# Side-chain changes in a minibinder against an HPr domain-containing protein

The target is an HPr domain-containing protein from Bacillaceae.

Target sequence: MIEKQYHFSASIGLARLASTLVRISNKHLSKVVVEYKGITVELDYTLESIMDVMSLDIRPGDLFHIRFVGIDEVQALQLIEDQFGKMNL

Starting binder sequence: MKEITRRIIKAAQEEDIPALFANLDLLIEAGEKEKGLTEEVALAVQDLAVLGEFARIQLAAGKVSKYLLSQIAGAGDRLIDEMERAEREAARNN

Folding the sequences together gives this model.
Amino acid sequence: MIEKQYHFSASIGLARLASTLVRISNKHLSKVVVEYKGITVELDYTLESIMDVMSLDIRPGDLFHIRFVGIDEVQALQLIEDQFGKMNL
Amino acid sequence: MKEITRRIIKAAQEEDIPALFANLDLLIEAGEKEKGLTEEVALAVQDLAVLGEFARIQLAAGKVSKYLLSQIAGAGDRLIDEMERAEREAARNN
Repeated sequence: MIEKQYHFSASIGLARLASTLVRISNKHLSKVVVEYKGITVELDYTLESIMDVMSLDIRPGDLFHIRFVGIDEVQALQLIEDQFGKMNL
Repeated sequence: MKEITRRIIKAAQEEDIPALFANLDLLIEAGEKEKGLTEEVALAVQDLAVLGEFARIQLAAGKVSKYLLSQIAGAGDRLIDEMERAEREAARNN
């Protein structure tokens, strides 16, 4: 299991964060889990997962966590951090 | 598409929910018909589509939150920025 902590930036927007995470979760076997203020959402490649992340109501400047659990968890982390670098997270 | 997006931003700021959804529908239709959108513009349109879908869920539950409206206005600003950037790039390449 890998867990990373990130700051949510107003410049990126909640919809872009949610759709990016769901898209990446589809490309790997590892489970991707988002946690904010004690509430967790496990992602799959569905509109429902995008809406679940939206419902976390993550506010600008707040911290949130992403957990990666699976055989390709390092690759999933690497792809997410590559995408976050492009979005200036 | 910029005029539609400006109406979306205004509707979100004024909490005019009927105008918000009408112009979101128009924007998505225009984006589907437009050829040659840059990836960045297409992603920004998709952001508004996602936010609009969540706004419909909130409305069905009673009310669209002010936070979600602020997210819509912000995404609209970013879409306008991306469209203007794409226009500058196209002009540079001509």

All structures and effects on binding described here are computed, and none has been measured.

## Contacts around target A15 and the loop from D57 to P60

Trial 1 makes two changes to the binder, A44E in helix 3 and Y67D in helix 4. A44 only grazes target R16, whereas Y67 lies along the target loop of D57, I58, R59 and P60 and hydrogen-bonds to the I58 backbone. The variant ranks far worse than the start and has no reliably predicted binding arrangement. Losing the tyrosine's contacts is the likelier cause, although the two changes cannot be separated.

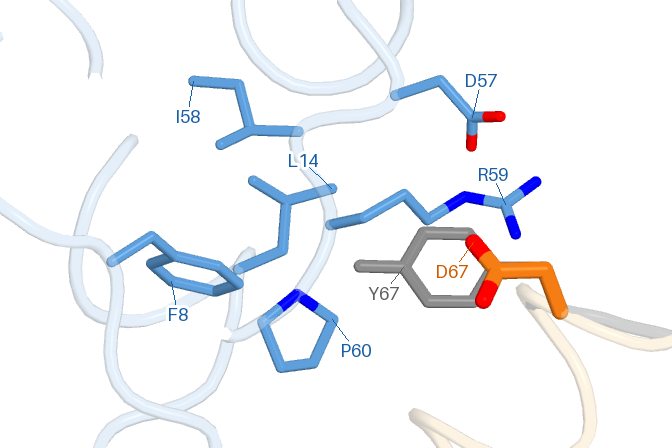
Y67D is overlaid on the earlier pose near target D57 to P60, with the old side chain in gray, the new one in orange and target residues in blue. The close-ups each come from a single predicted structure, whose polar contacts are dashed; only those that persist from model to model count as bonds in the text.

Trial 2 applies L51W to a helix 3 leucine that rests against target A15. The result is a far poorer predicted binder, with an uncertain placement on the target. A leucine that meets so small a residue probably sits close to the target's backbone, leaving little room for tryptophan.

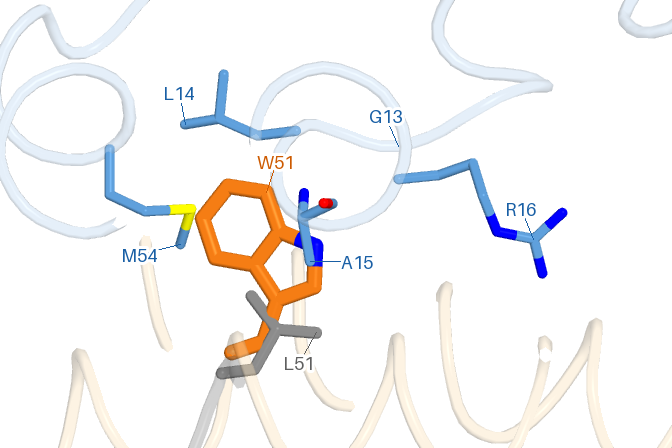
L51W is superimposed on the earlier pose beside target G13 to R16 and M54.

Trial 3 combines L51R with I57A, replacing the leucine at target A15 and a helix 3 isoleucine that touches target M51. It comes out far behind in the prediction, and no dependable complex emerges. Burying a charge at position 51 could be responsible, as could shortening the side chain at 57.

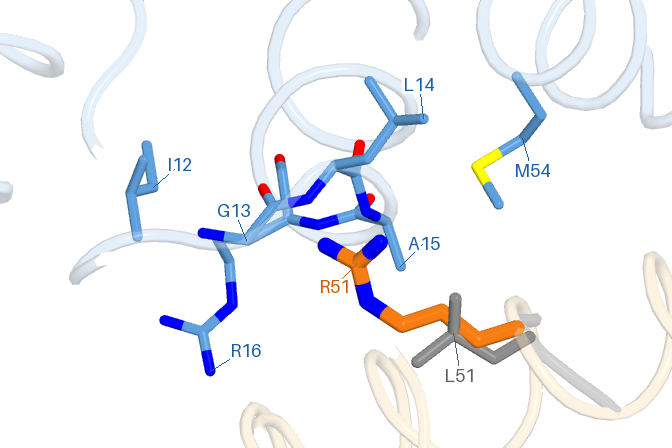
L51R is set on the earlier pose among target I12 to R16 and M54.

In trial 4, Y67I alone replaces the tyrosine on the target loop. The change is predicted to be severely damaging and leaves the binder's position unresolved. Isoleucine is hydrophobic but has neither a flat ring nor a hydroxyl, which suggests that the loop needs more than a nonpolar partner.

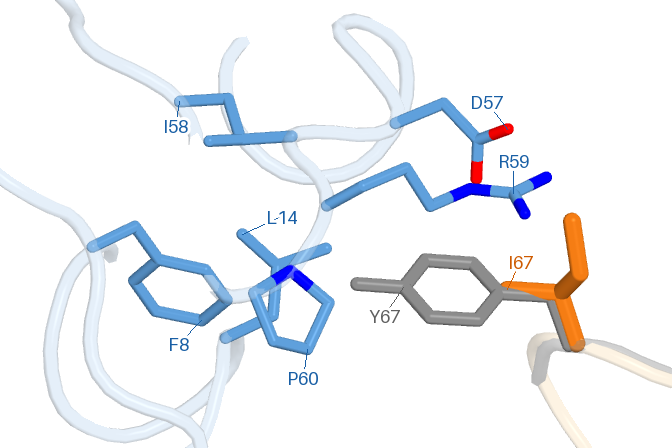
Y67I is overlaid on the earlier pose with target F8, L14 and D57 to P60.

## The surface around target M51 and M54

Trial 5, still built on the start, pairs E53R with F54V in helix 3. Binder E53 touches target M51, and F54 covers target M51, M54 and S55. The pair ranks far worse and yields no trustworthy complex. Flexible methionines pack well around aromatic rings, so valine may leave a gap, but the charge reversal at 53 may also contribute.

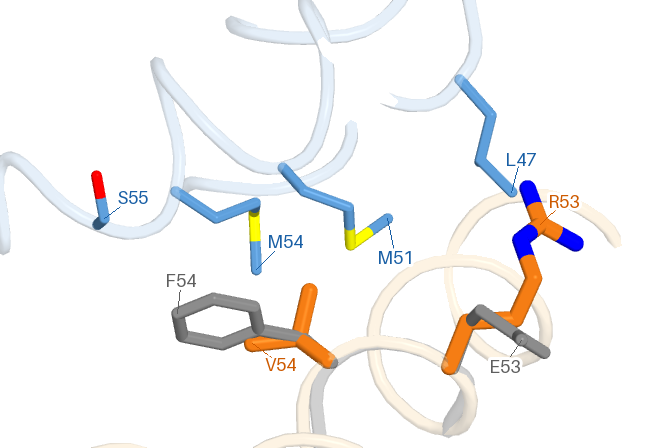
F54V and E53R are placed on the earlier pose against target L47, M51, M54 and S55.

Trial 6 introduces Q46D and F54L, altering a glutamine that just reaches target S19 and the ring on the methionines. This variant is a much poorer predicted binder, without a settled position on the target. Leucine may cover the patch less fully than phenylalanine, though the new aspartate could also be at fault.

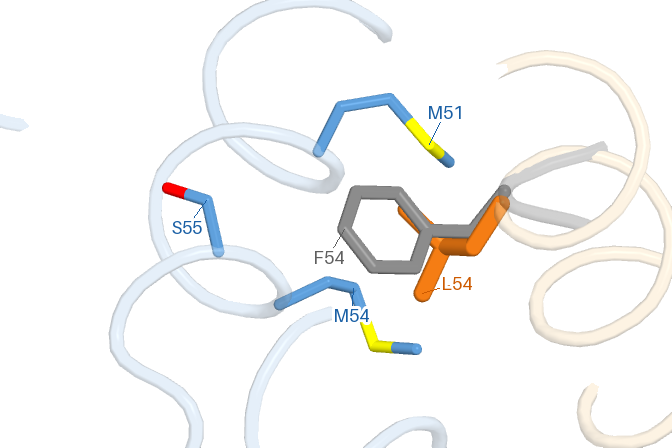
F54L is superimposed on the earlier pose with target M51, M54 and S55.

Trial 7 joins L43K, at a helix 3 leucine that brushes target R16, to F54I on the methionine patch. Together they are predicted to be very harmful, and new contacts cannot be assigned. Repulsion between lysine and target R16 is one plausible cause, and loss of the ring is another.

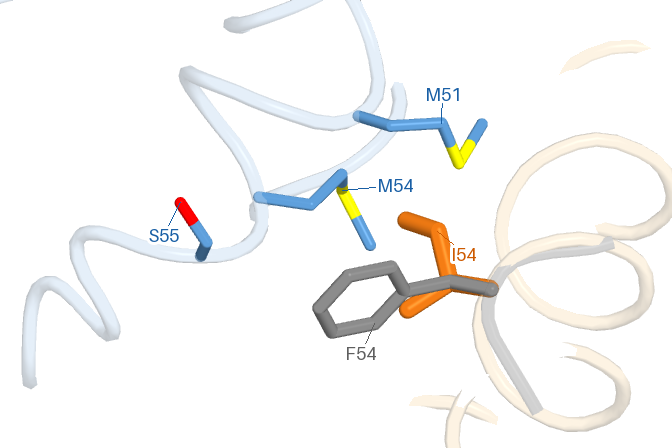
F54I is laid over the earlier pose beside target M51, M54 and S55.

Trial 8 changes two binder residues that touch target M51, through E53V and F54R. The design falls far behind in the prediction, with no credible binding arrangement. Arginine's charge seems poorly suited to a largely nonpolar patch, although its effect is not isolated.

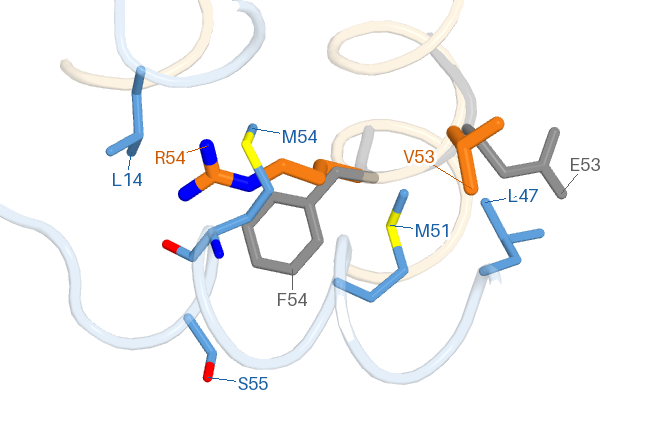
E53V and F54R are overlaid on the earlier pose near target L47, M51, M54 and S55.

In trial 9, F54L and Y67K replace the rings on the methionine patch and the target loop, respectively. The variant ranks far worse and cannot be placed reliably. Removing both aromatic side chains probably costs packing on both binder helices.

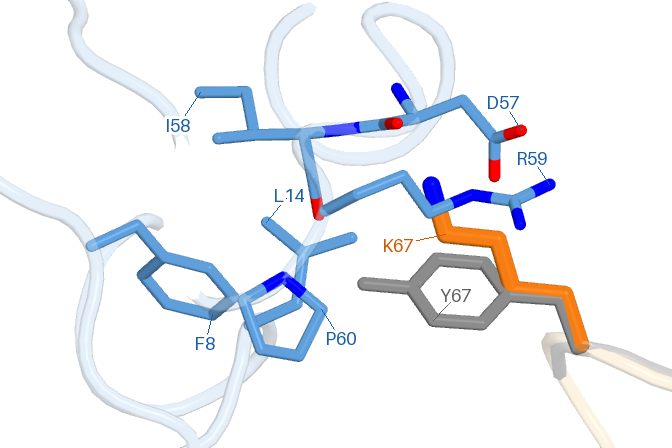
Y67K is set on the earlier pose next to target F8, L14 and D57 to P60.

Trial 10 alters the same two contacts with F54V and Y67K. It too is a far poorer predicted binder with an unresolved placement. Neither valine nor leucine at 54 sustains the modelled interface alongside this lysine, but each position's share of the loss is unknown.

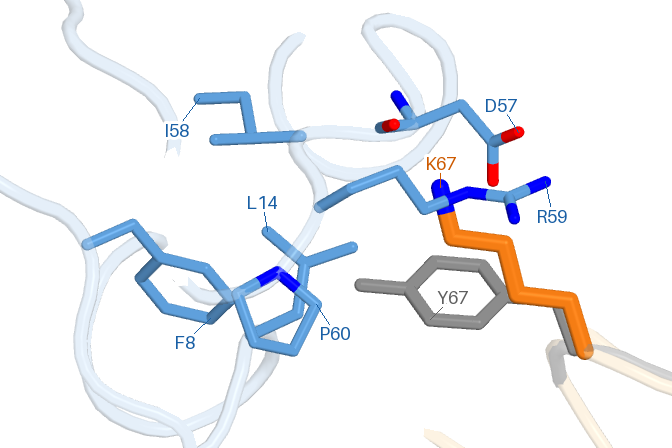
Y67K is superimposed on the earlier pose along target D57, I58, R59 and P60.

## The flanks of the site, from target R16 to the loop and E48

Trial 11 makes the single change L43Q, where the leucine has only a glancing contact with target R16. It is predicted to be highly damaging, and no reliable complex is obtained. So slight a contact does not explain a loss this large.

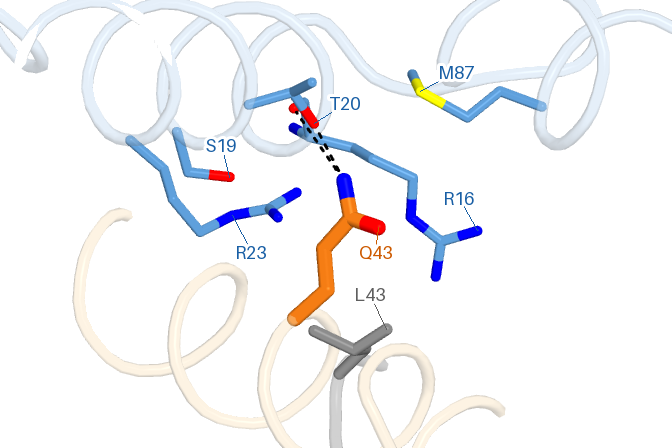
L43Q is shown with target R16, S19, T20, R23 and M87.

Trial 12 tests Y67R at the tyrosine that hydrogen-bonds to the backbone of target I58. The variant comes out far behind in the prediction, its position on the target uncertain. Arginine can donate hydrogen bonds and isoleucine can pack, yet neither substitutes here, so the loop probably favors tyrosine's particular combination of ring and hydroxyl.

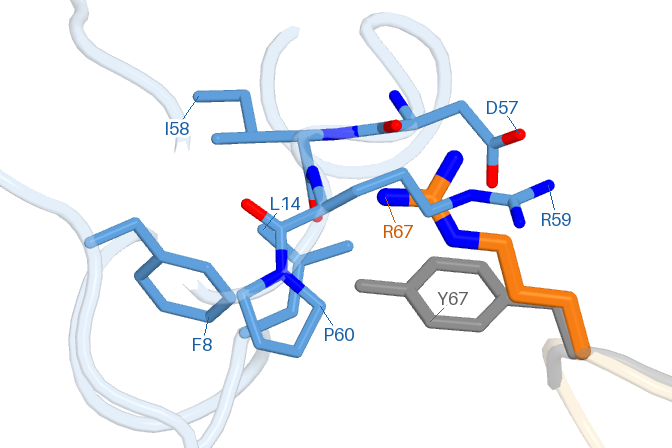
Y67R is laid over the earlier pose near target F8, L14 and D57 to P60.

Trial 13 combines L43Q, beside target R16, with V50I, at a helix 3 valine touching target A15. It ranks far worse than the start and gives no dependable contacts. Because L43Q alone causes a large loss, the result says little about V50I.

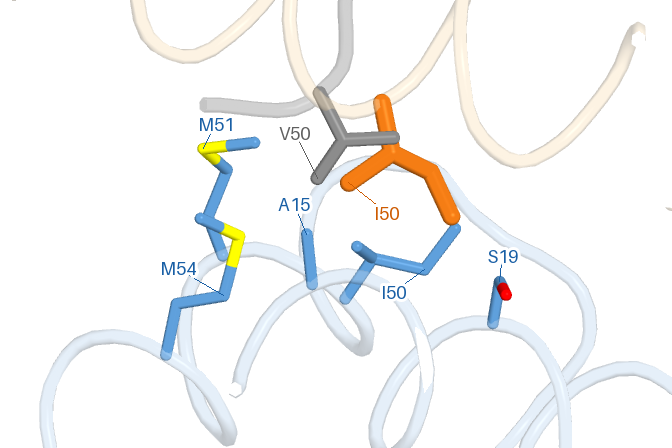
V50I is shown among target A15, S19, I50, M51 and M54.

Trial 14 applies I57R to the isoleucine resting on target M51. The variant ranks far better and becomes the best design so far. Binder R57 keeps the contact with target M51 and adds a salt bridge to target E48. Arginine probably suits this boundary because its hydrocarbon stem can lie on the methionine while its charged tip reaches the glutamate.

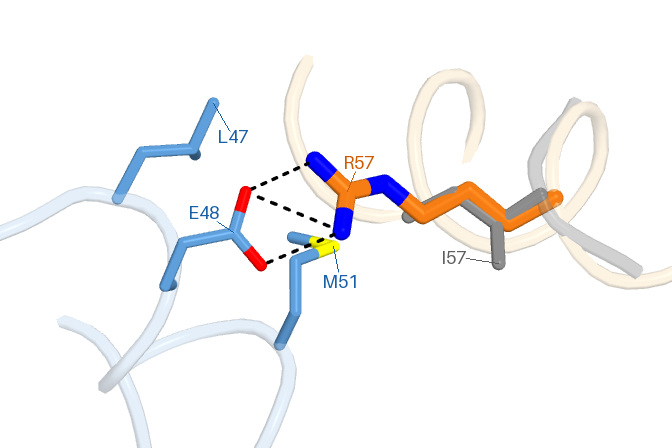
I57R is shown beside target L47, E48 and M51.

Trial 15 carries I57R forward and adds L43R, at the leucine that grazes target R16. The change is predicted to be tolerated, with about the same ranking, and is not kept. Binder R43 packs against target R16 and hydrogen-bonds to target T20, but it also sits near the positive charges of target R16 and R23. The new contacts and the repulsion may cancel. Comparison with L43Q is indirect, since that variant lacks R57.

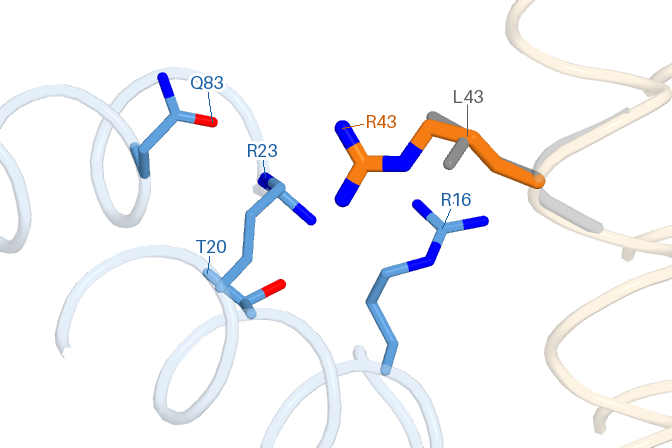
L43R is shown with target R16, T20, R23 and Q83.

## Along the binding face of helix 3

Trial 16 adds V50I and E53I to the I57R design, in which V50 touches target A15 and M54, and E53 touches target M51. The variant is a better predicted binder, and both changes join I57R in the best design so far. Binder I50 retains the valine's partners, while I53 reaches target L47 as well as M51. Replacing a charge with a hydrophobic side chain plausibly suits this nonpolar surface, but the gain can be assigned only to the pair.

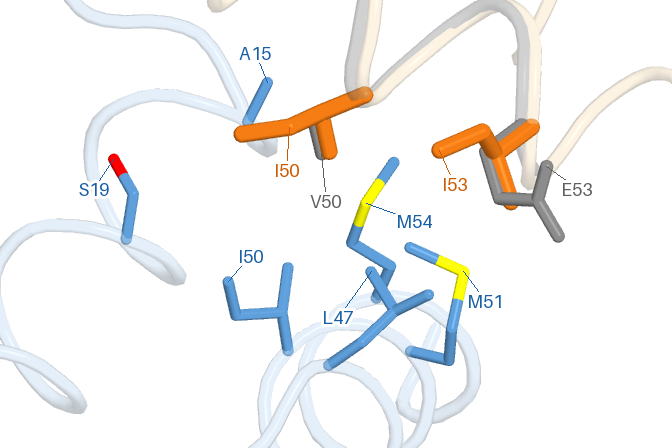
V50I and E53I are shown against target A15, L47, M51 and M54.

Trial 17 introduces A44G, removing a methyl group that only skims target R16. The change is predicted to be harmless but brings no clear gain, so alanine stays. Glycine remains at the margin of the contact, and binder L43 now packs against target R16. The methyl group appears to contribute little to the interface.

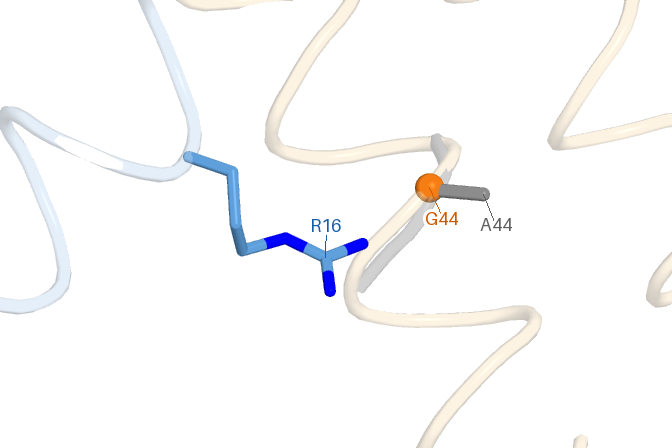
A44G is shown next to target R16.

Trial 18 couples A44G, near target R16, with R56S, at a binder arginine that has no consistent target partner. It ranks about level with the best design so far, and neither change is retained. Serine likewise finds no lasting contact, and binder L43 again settles against target R16. Position 56 probably lies outside the working interface.

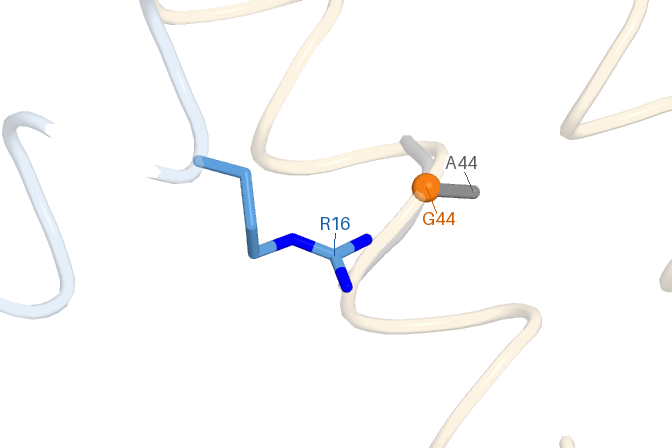
The A44G change of this pair is shown with target R16.

Trial 19 makes D47T and F54H. Binder D47 touches target A15 and R16 and forms a salt bridge with the latter, while F54 covers target M51, M54 and S55. The variant comes out far behind in the prediction and has no reliable placement. Threonine cannot form the salt bridge, and histidine offers the methionines a smaller, more polar ring, so either change or both could explain the loss.

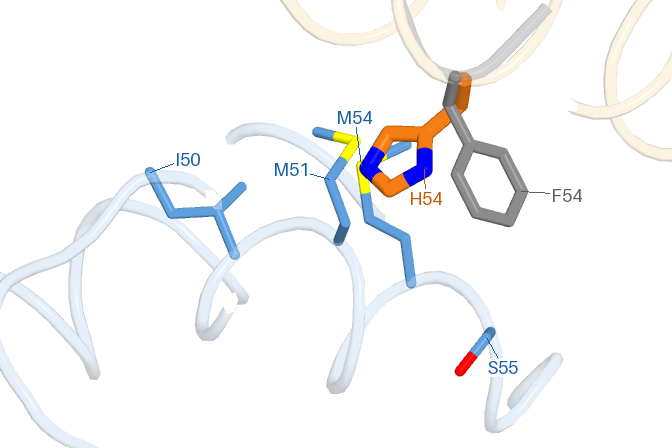
F54H is overlaid on the earlier pose with target I50, M51, M54 and S55.

## The interface as a whole

The best design overall is that of trial 16, carrying V50I, E53I and I57R. It ranks far better than the start, and its interface is predicted with confidence.

Final binder sequence: MKEITRRIIKAAQEEDIPALFANLDLLIEAGEKEKGLTEEVALAVQDLAILGIFARRQLAAGKVSKYLLSQIAGAGDRLIDEMERAEREAARNN

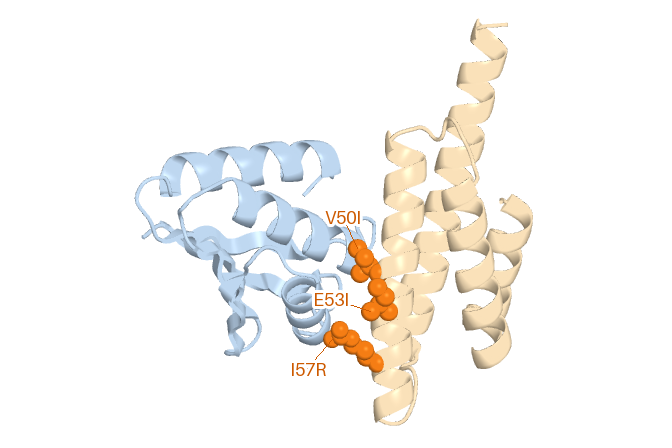
The whole final complex is shown with the target in pale blue, the binder in pale orange and the side chains that differ from the start as orange spheres.

The predictions favor a binder helix with a hydrophobic middle and a complementary charge on either side. Binder I50 and L51 meet target A15 and M54, binder I53 meets target L47 and M51, and binder F54 covers both target methionines. On one side, binder R57 pairs with target E48, the only gain traced to a single change. On the other, binder D47 pairs with target R16, although its contribution is not tested alone. From helix 4, the predictions favor tyrosine at 67 against the target loop, accompanied by a hydrogen bond from binder Q71 to the backbone of target L14.

The predictions disfavor tryptophan at binder position 51, glutamine at 43, and aliphatic or charged replacements for Y67. Every variant lacking F54 also ranks far worse, as does the one with arginine at 51, though each carries a second change. Binder positions 44 and 56 appear more permissive, accepting smaller side chains with little predicted effect.